The binder covers a patch of strands and neighboring loops on a cupin type-2 domain-containing protein. This surface includes a stretch rich in proline and valine, a histidine-rich segment, and several charged side chains.

Target sequence: MSQYRARPPAVPTVLVDDDVVRITRWDFEPGADTGHHVHGLGYVVVPMTDCQFLLEEPSGDRRVDIAKGAAYRREAGVEHNVVNAGSEPMSFIEVEYKRS

The binder is an antibody Fv with a heavy chain (HC) and a light chain (LC).

Starting sequences: VH: EVQLVESGGGLVQPGRSLRLSCAASGFTFSLFAMNWVRQAPGKGLEWVSGIRGNFGYTSYADSVQGRFTISRDNGKNSLYLQMNSLRAEDTALYFCAKMVHTGGARKYFDVWGQGTMVTVSS VL: QSELTQPRSVSGSPGQSVTISCTGSSSNIGALRSVHWYQQHPGKAPKLLISGRSNRASGVPDRFSGSKSGNTASLTISGLQAEDEADYYCQSNENNGLGQVFGTGTDVTVL

Numbering runs sequentially along each chain, and residues without an HC or LC label belong to the target. Each design is built on the best one so far, called the baseline, and compared with it. All structures and binding outcomes here are computational estimates, and none has been measured.

## Design 1: HC 31, 55 and 57

Q: Does changing HC leucine 31 to threonine, phenylalanine 55 to proline and tyrosine 57 to glutamine disrupt association with the target? The original residues rest against His36, Tyr4 and Pro9, respectively.

A: Yes, predicted association is severely disrupted. No reliable pose emerges, but giving up three packing side chains together is a plausible cause.

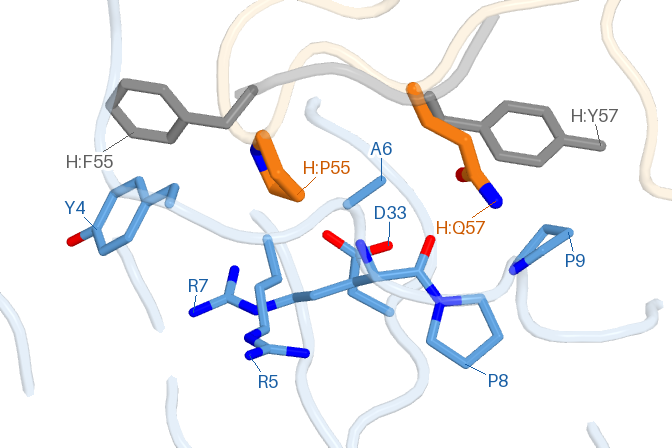
HC phenylalanine 55 to proline and tyrosine 57 to glutamine are overlaid on the baseline pose, with old side chains gray, new ones orange, and target residues including Tyr4 and Pro9 blue. Dashes in these pictures mark polar contacts in a single prediction; the text goes by what most predictions agree on, which may be fewer bonds.

## Design 2: HC 52 and 101

Q: Is affinity gained or lost on changing HC arginine 52 to serine and histidine 101 to phenylalanine? The arginine contacts Pro9 and Gly35, forms a salt bridge with Asp33, and hydrogen-bonds to the Asp33 and Thr34 backbone. The histidine lies against His37 and pairs backbones with Val38.

A: Much of the predicted affinity is lost. The new contacts are uncertain, though serine probably lacks the reach and charge to engage Asp33.

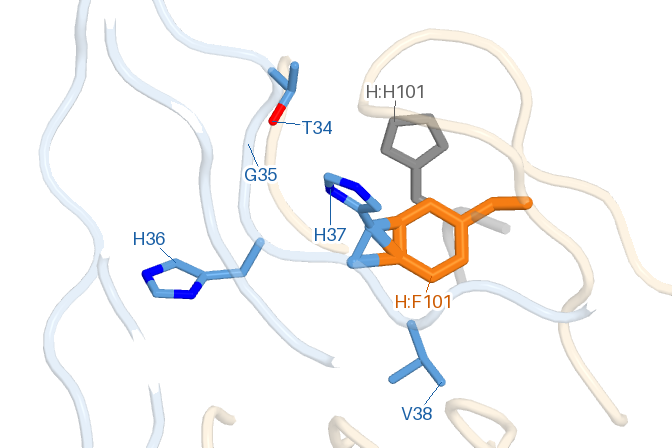
HC histidine 101 to phenylalanine is shown with His36, His37 and Val38.

## Design 3: HC 55 and 104

Q: Would changing HC phenylalanine 55 to histidine and glycine 104 to valine compromise the binder's hold? The phenylalanine meets Tyr4, while the glycine grazes Pro12 and Trp26.

A: Yes, the hold is predicted to loosen, and the pose is uncertain. The more polar histidine may pack less well, or valine may crowd the loop.

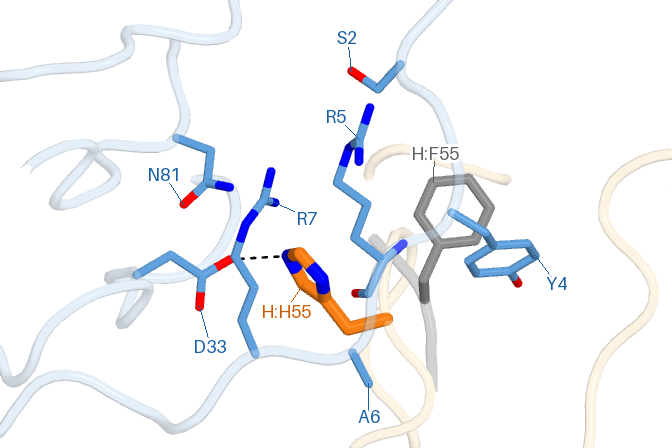
HC phenylalanine 55 to histidine appears with Tyr4, Arg7 and Asp33.

## Design 4: HC 52 and 55

Q: Does changing HC arginine 52 to histidine and phenylalanine 55 to leucine disrupt association? The baseline residues engage Asp33 and Tyr4, respectively.

A: Yes, computed association is far weaker. Without a dependable pose, one inference is that the shorter, mostly neutral histidine cannot replace the salt bridge.

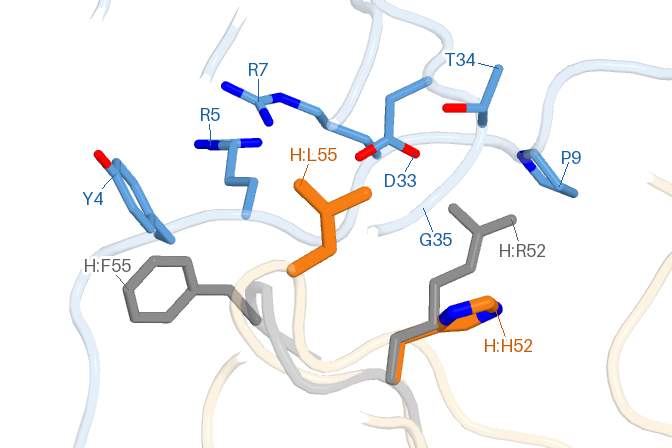
HC arginine 52 to histidine and phenylalanine 55 to leucine are overlaid on the baseline pose near Tyr4, Pro9 and Asp33.

## Design 5: HC 31 and 106, LC 53

Q: Is affinity gained or lost on changing HC leucine 31 to tyrosine, HC arginine 106 to glutamate and LC arginine 53 to lysine? The leucine touches His36. HC Arg106 pairs with Glu96 but lies against the similarly charged Arg22, and LC Arg53 hydrogen-bonds to the Asp17 backbone.

A: The design gains predicted affinity and becomes the baseline. HC Tyr31 reaches Pro58 as well as His36, HC Glu106 forms a salt bridge with Arg22, and LC Lys53 forms one with Asp19. The HC Gly103 backbone also gains a hydrogen bond to Arg22. Broader packing and the new charge pairs may each help, but their shares cannot be separated.

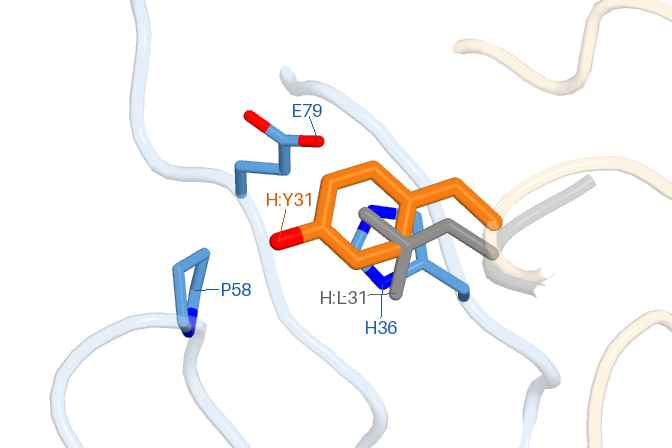
HC leucine 31 to tyrosine is shown with His36, Pro58 and Glu79.

## Design 6: HC 52 and 55

Q: Would changing HC arginine 52 to histidine and phenylalanine 55 to histidine compromise the hold? The arginine still bonds to Asp33 and Thr34, while the phenylalanine now leans on Arg7.

A: Yes, the modelled hold weakens greatly. The binder cannot be placed reliably, but losing the positive charge beside Asp33 is again a reasonable suspect.

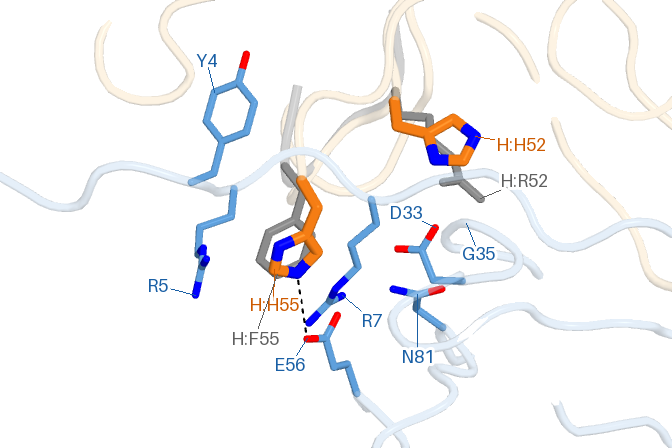
HC arginine 52 to histidine and phenylalanine 55 to histidine appear with Arg7 and Asp33.

## Design 7: HC 57 and 103, LC 95

Q: Does changing HC tyrosine 57 to phenylalanine, HC glycine 103 to glutamate and LC asparagine 95 to tyrosine disrupt association? HC Tyr57 rests on Pro9, the glycine backbone hydrogen-bonds to Arg22 and Val38, and the asparagine has no consistent partner.

A: Yes, predicted association is badly disrupted, leaving no trustworthy pose. Glutamate may not fit where the loop's backbone approaches the target so closely.

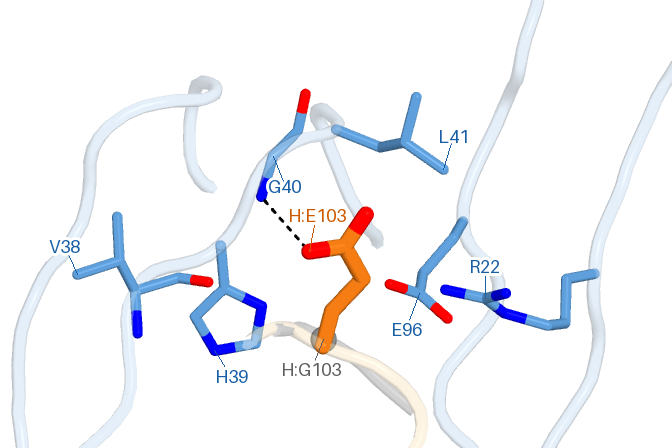
HC glycine 103 to glutamate is shown with Arg22, Val38 and Glu96.

## Design 8: HC 52 and 103

Q: Is affinity gained or lost on changing HC arginine 52 to lysine and glycine 103 to aspartate? The arginine bonds to Asp33 and Thr34, and the glycine to Arg22 and Val38.

A: Computed affinity falls steeply, and the contacts are unresolved. Lysine keeps the charge but may miss the hydrogen bonds of arginine's branched tip, while aspartate could crowd the Val38 pairing.

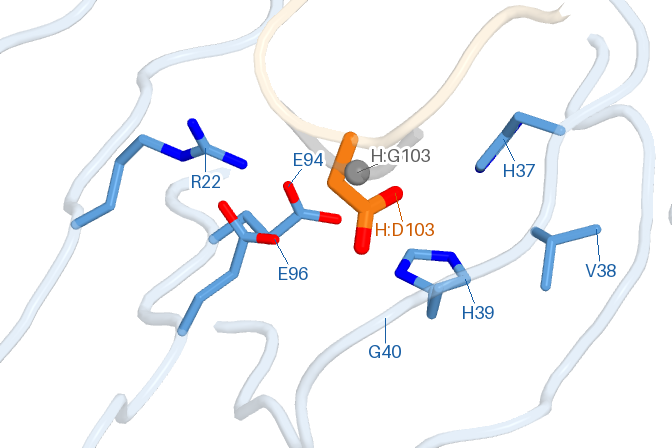
HC glycine 103 to aspartate appears with Arg22, Val38 and Glu94.

## Design 9: HC 58, 103 and 104

Q: Would changing HC threonine 58 to alanine, glycine 103 to serine and glycine 104 to asparagine compromise the hold? The threonine makes no lasting target contact. Through their backbones, HC Gly103 bonds to Arg22 and Val38, and HC Gly104 to Glu94.

A: Yes, the hold is expected to be far weaker. No clear pose results, but the loop may need the compactness or unusual backbone angles that glycine allows.

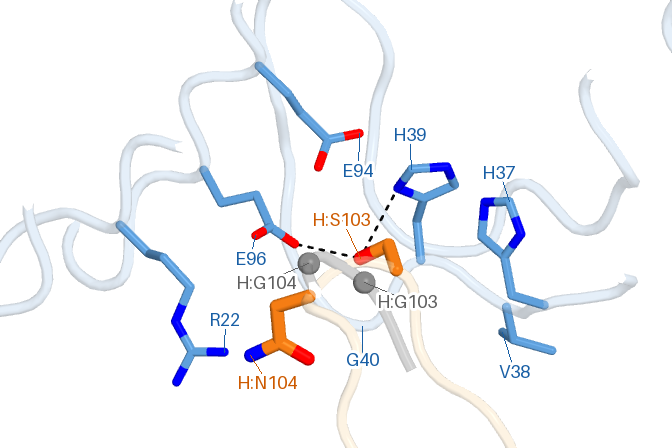
HC glycine 103 to serine and glycine 104 to asparagine are shown with Arg22, Val38 and Glu94.

## Design 10: HC 31 and 55

Q: Does changing HC tyrosine 31 to aspartate and phenylalanine 55 to tyrosine disrupt association? HC Tyr31 spans His36 and Pro58, and HC Phe55 meets Arg7.

A: Yes, predicted association is weaker. The pose is uncertain, but aspartate probably cannot cover the same surface as an aromatic ring. The added hydroxyl at HC 55 may also matter.

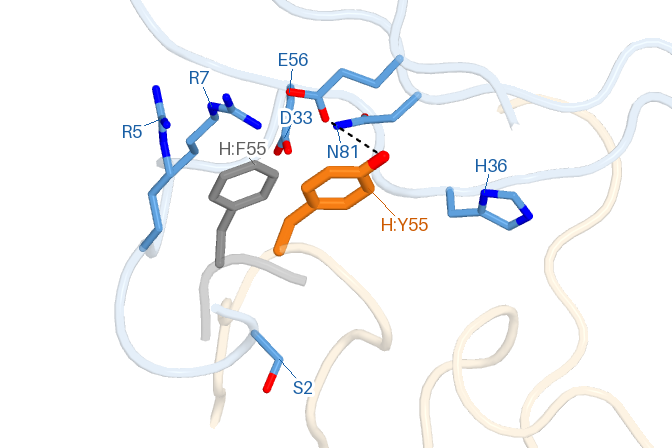
HC phenylalanine 55 to tyrosine appears with Arg5, Arg7 and Asp33.

## Design 11: HC 31 and 103

Q: Is affinity gained or lost on changing HC tyrosine 31 to histidine and glycine 103 to threonine? The tyrosine covers His36 and Pro58, while the glycine bonds to Arg22 and Val38.

A: Predicted affinity drops sharply, with no dependable placement. Branched threonine could distort the backbone pairing, and histidine offers a smaller ring for packing.

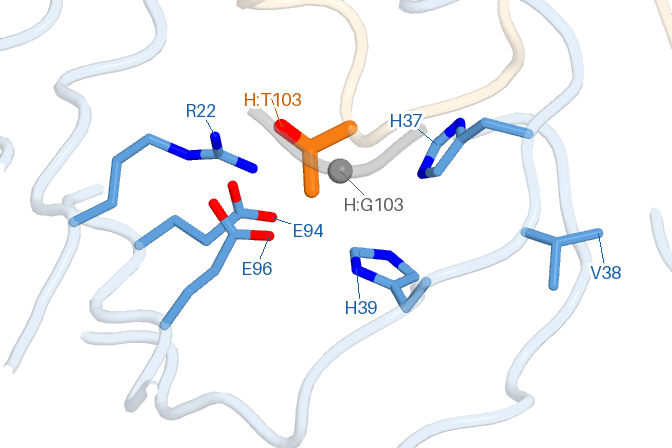
HC glycine 103 to threonine is shown with Arg22, His37 and Val38.

## Design 12: HC 102 and 106

Q: Would changing HC threonine 102 to aspartate and glutamate 106 to arginine compromise the hold? The threonine only brushes His37 and Val38, and the glutamate forms a salt bridge with Arg22.

A: Unlikely; the hold is predicted to tighten, and both substitutions join the baseline. HC Asp102 hydrogen-bonds to the Gly40 backbone, HC Arg106 regains Glu96 despite the nearby positive Arg22, and HC Ala105 settles against Trp26. HC Gly103 loses its bond to Arg22. Opposite swaps at HC 106 have now each accompanied a gain, so the Gly40 bond may be the important addition, though it is not tested alone.

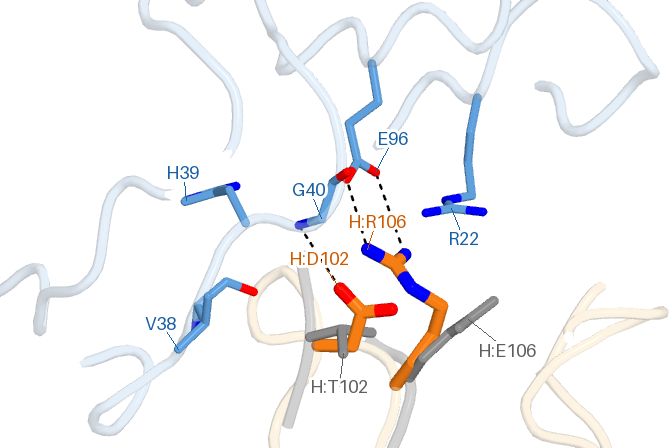
HC threonine 102 to aspartate and glutamate 106 to arginine appear with Arg22, Gly40 and Glu96.

## Design 13: HC 52, 104 and 106

Q: Does changing HC arginine 52 to lysine, glycine 104 to leucine and arginine 106 to tyrosine disrupt association? HC Arg52 engages Pro9 and Asp33, the glycine skims Trp26, Thr34 and His37, and HC Arg106 contacts Arg22 and Glu96.

A: Yes, modelled association suffers greatly, and the new contacts are unknown. Lysine may fit Asp33 less well, and leucine may overfill the glycine's space.

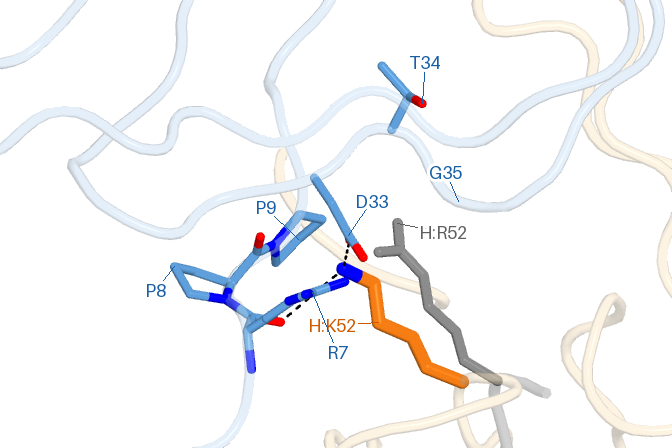
HC arginine 52 to lysine is shown with Pro9, Asp33 and Thr34.

## Design 14: HC 99, LC 32

Q: Is affinity gained or lost on changing HC methionine 99 to alanine and LC leucine 32 to glycine? The methionine has no regular target contact, while the leucine sits against Val14.

A: The predicted loss is large. LC Gly32 leaves Val14 and merely grazes Asp17, and HC Ala99 likewise has no stable partner. Lost hydrophobic packing is a likely cause, although the methionine might also support its loop from within.

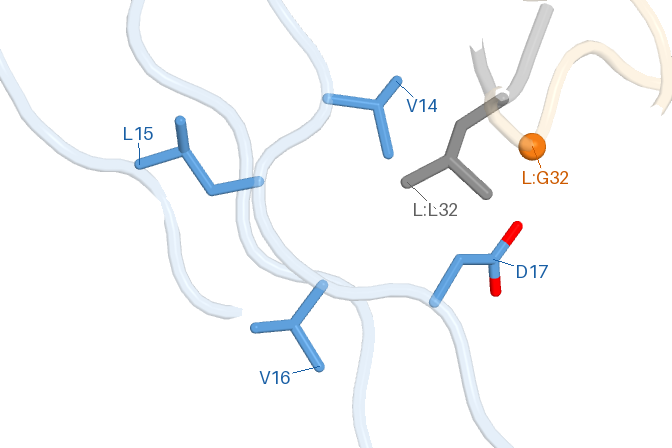
LC leucine 32 to glycine appears with Val14, Val16 and Asp17.

## Design 15: HC 101 and 106

Q: Would changing HC histidine 101 to asparagine and arginine 106 to isoleucine compromise the hold? The histidine touches His37 and pairs backbones with Val38. The arginine bridges to Glu96 while lying against Arg22.

A: Unlikely; the computed hold tightens, making this the baseline. HC Asn101 keeps both contacts and adds a hydrogen bond to the His36 backbone. HC Ile106 gives up the salt bridge but packs against Arg22 without a like charge. The extra bond, the reduced repulsion or both may explain the gain.

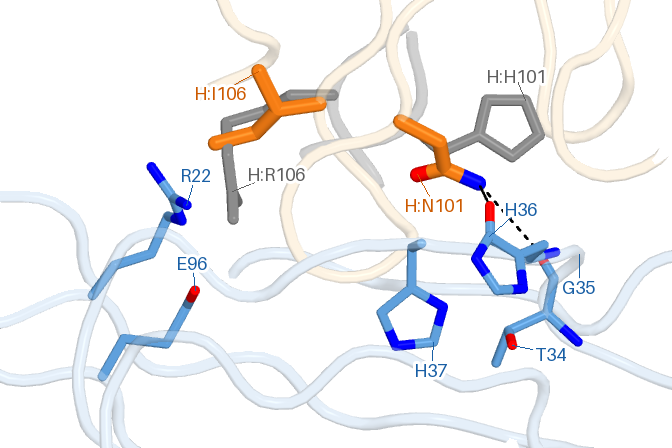
HC histidine 101 to asparagine and arginine 106 to isoleucine are shown with Arg22, His36 and His37.

## Design 16: HC 54, LC 96 and 97

Q: Does changing HC asparagine 54 to tyrosine, LC asparagine 96 to methionine and LC glycine 97 to tryptophan disrupt association? HC Asn54 has no consistent partner, LC Asn96 rests on Val11 and Pro12, and the glycine brushes Pro9.

A: Yes, predicted association is strongly disrupted. HC Tyr54 grazes Tyr4, LC Met96 keeps only Val11, and LC Trp97 presses on Pro9. Meanwhile, HC Arg52 loses Pro9 and its bond to the Asp33 backbone, suggesting that the added bulk displaces it.

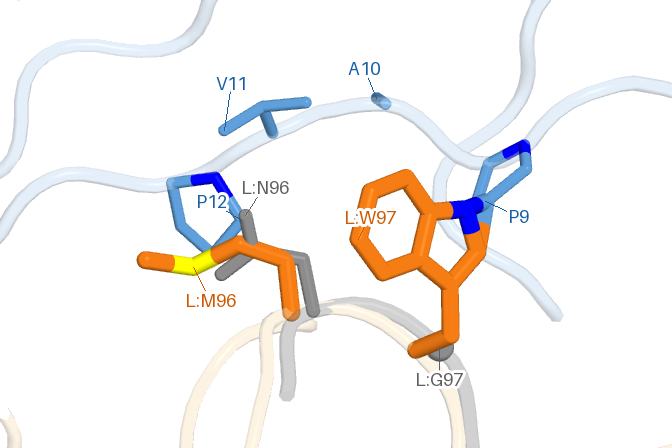
LC asparagine 96 to methionine and glycine 97 to tryptophan appear with Pro9, Val11 and Pro12.

## Design 17: HC 101 and 103

Q: Is affinity gained or lost on changing HC asparagine 101 to aspartate and glycine 103 to alanine? Both pair with the Val38 backbone, and the asparagine also touches His37 and bonds to His36.

A: Modelled affinity is much lower. The His37 and Val38 contacts survive, but the His36 bond disappears and HC Ala105 leaves Trp26. Aspartate lacks the amide donor that probably makes that bond, and the added methyl may shift the loop.

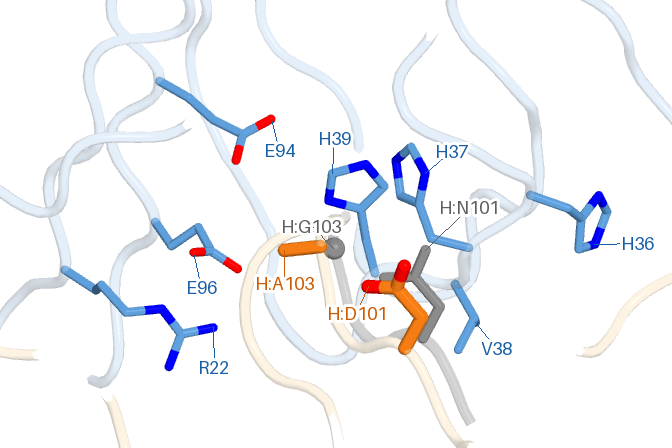
HC asparagine 101 to aspartate and glycine 103 to alanine are shown with His36, His37 and Val38.

## Design 18: HC 31 and 56

Q: Would changing HC tyrosine 31 to threonine and glycine 56 to valine compromise the hold? The tyrosine lies across His36 and Pro58, and the glycine just reaches Ala6.

A: Yes, the predicted hold is far weaker. HC Thr31 keeps only His36, HC Val56 meets Tyr4, and HC Arg52 loses its bond to the Asp33 backbone. Threonine seems too short for Pro58, and valine may reshape the loop carrying the arginine.

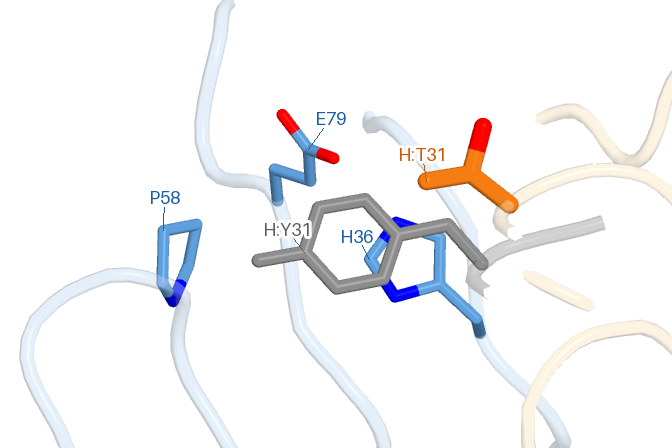
HC tyrosine 31 to threonine appears with His36, Pro58 and Glu79.

## What the predictions favor

Design 15 is the best overall, with far better predicted binding than the start and a moderately confident modelled interface. It carries HC leucine 31 to tyrosine, histidine 101 to asparagine, threonine 102 to aspartate and arginine 106 to isoleucine, plus LC arginine 53 to lysine.

Final sequences: VH: EVQLVESGGGLVQPGRSLRLSCAASGFTFSYFAMNWVRQAPGKGLEWVSGIRGNFGYTSYADSVQGRFTISRDNGKNSLYLQMNSLRAEDTALYFCAKMVNDGGAIKYFDVWGQGTMVTVSS VL: QSELTQPRSVSGSPGQSVTISCTGSSSNIGALRSVHWYQQHPGKAPKLLISGKSNRASGVPDRFSGSKSGNTASLTISGLQAEDEADYYCQSNENNGLGQVFGTGTDVTVL

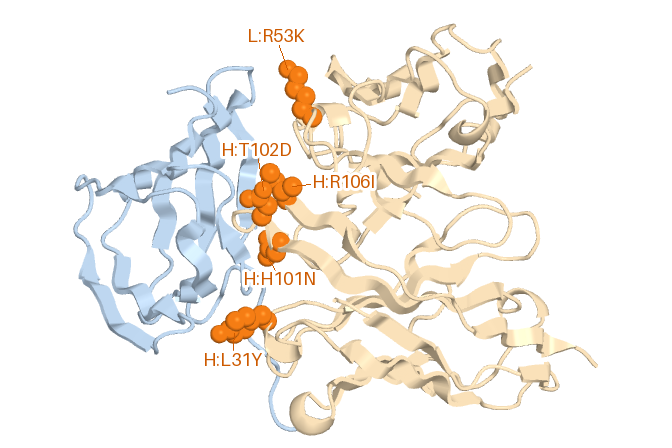
The final complex shows the target in pale blue and the binder in pale orange, with side chains that differ from the start as orange spheres.

Because every design combines substitutions, preferences at single positions are inferences. Along the target segment from His36 to Gly40, the predictions favor hydrogen bonds to the backbone, made by an amide at HC 101, an aspartate at HC 102 and a glycine at HC 103. They also favor glycine at HC 104 and HC Ala105 against Trp26. HC 106 appears more tolerant, with uncharged isoleucine beside Arg22 in the best design.

Elsewhere, the predictions favor arginine at HC 52 for Asp33, lysine at LC 53 for Asp19, and a large aromatic at HC 31 for His36 and Pro58. The proline- and valine-rich stretch is covered by HC Tyr57 on Pro9, LC Asn96 on Val11 and Pro12, and LC Leu32 on Val14 and Val16.

The predictions disfavor designs that replace HC Arg52, even with lysine, exchange HC Phe55, or add side chains at HC 103 or 104. They also disfavor those that shrink HC Tyr31 or LC Leu32, or add bulk at HC 56 or LC 97, where it may unsettle HC Arg52.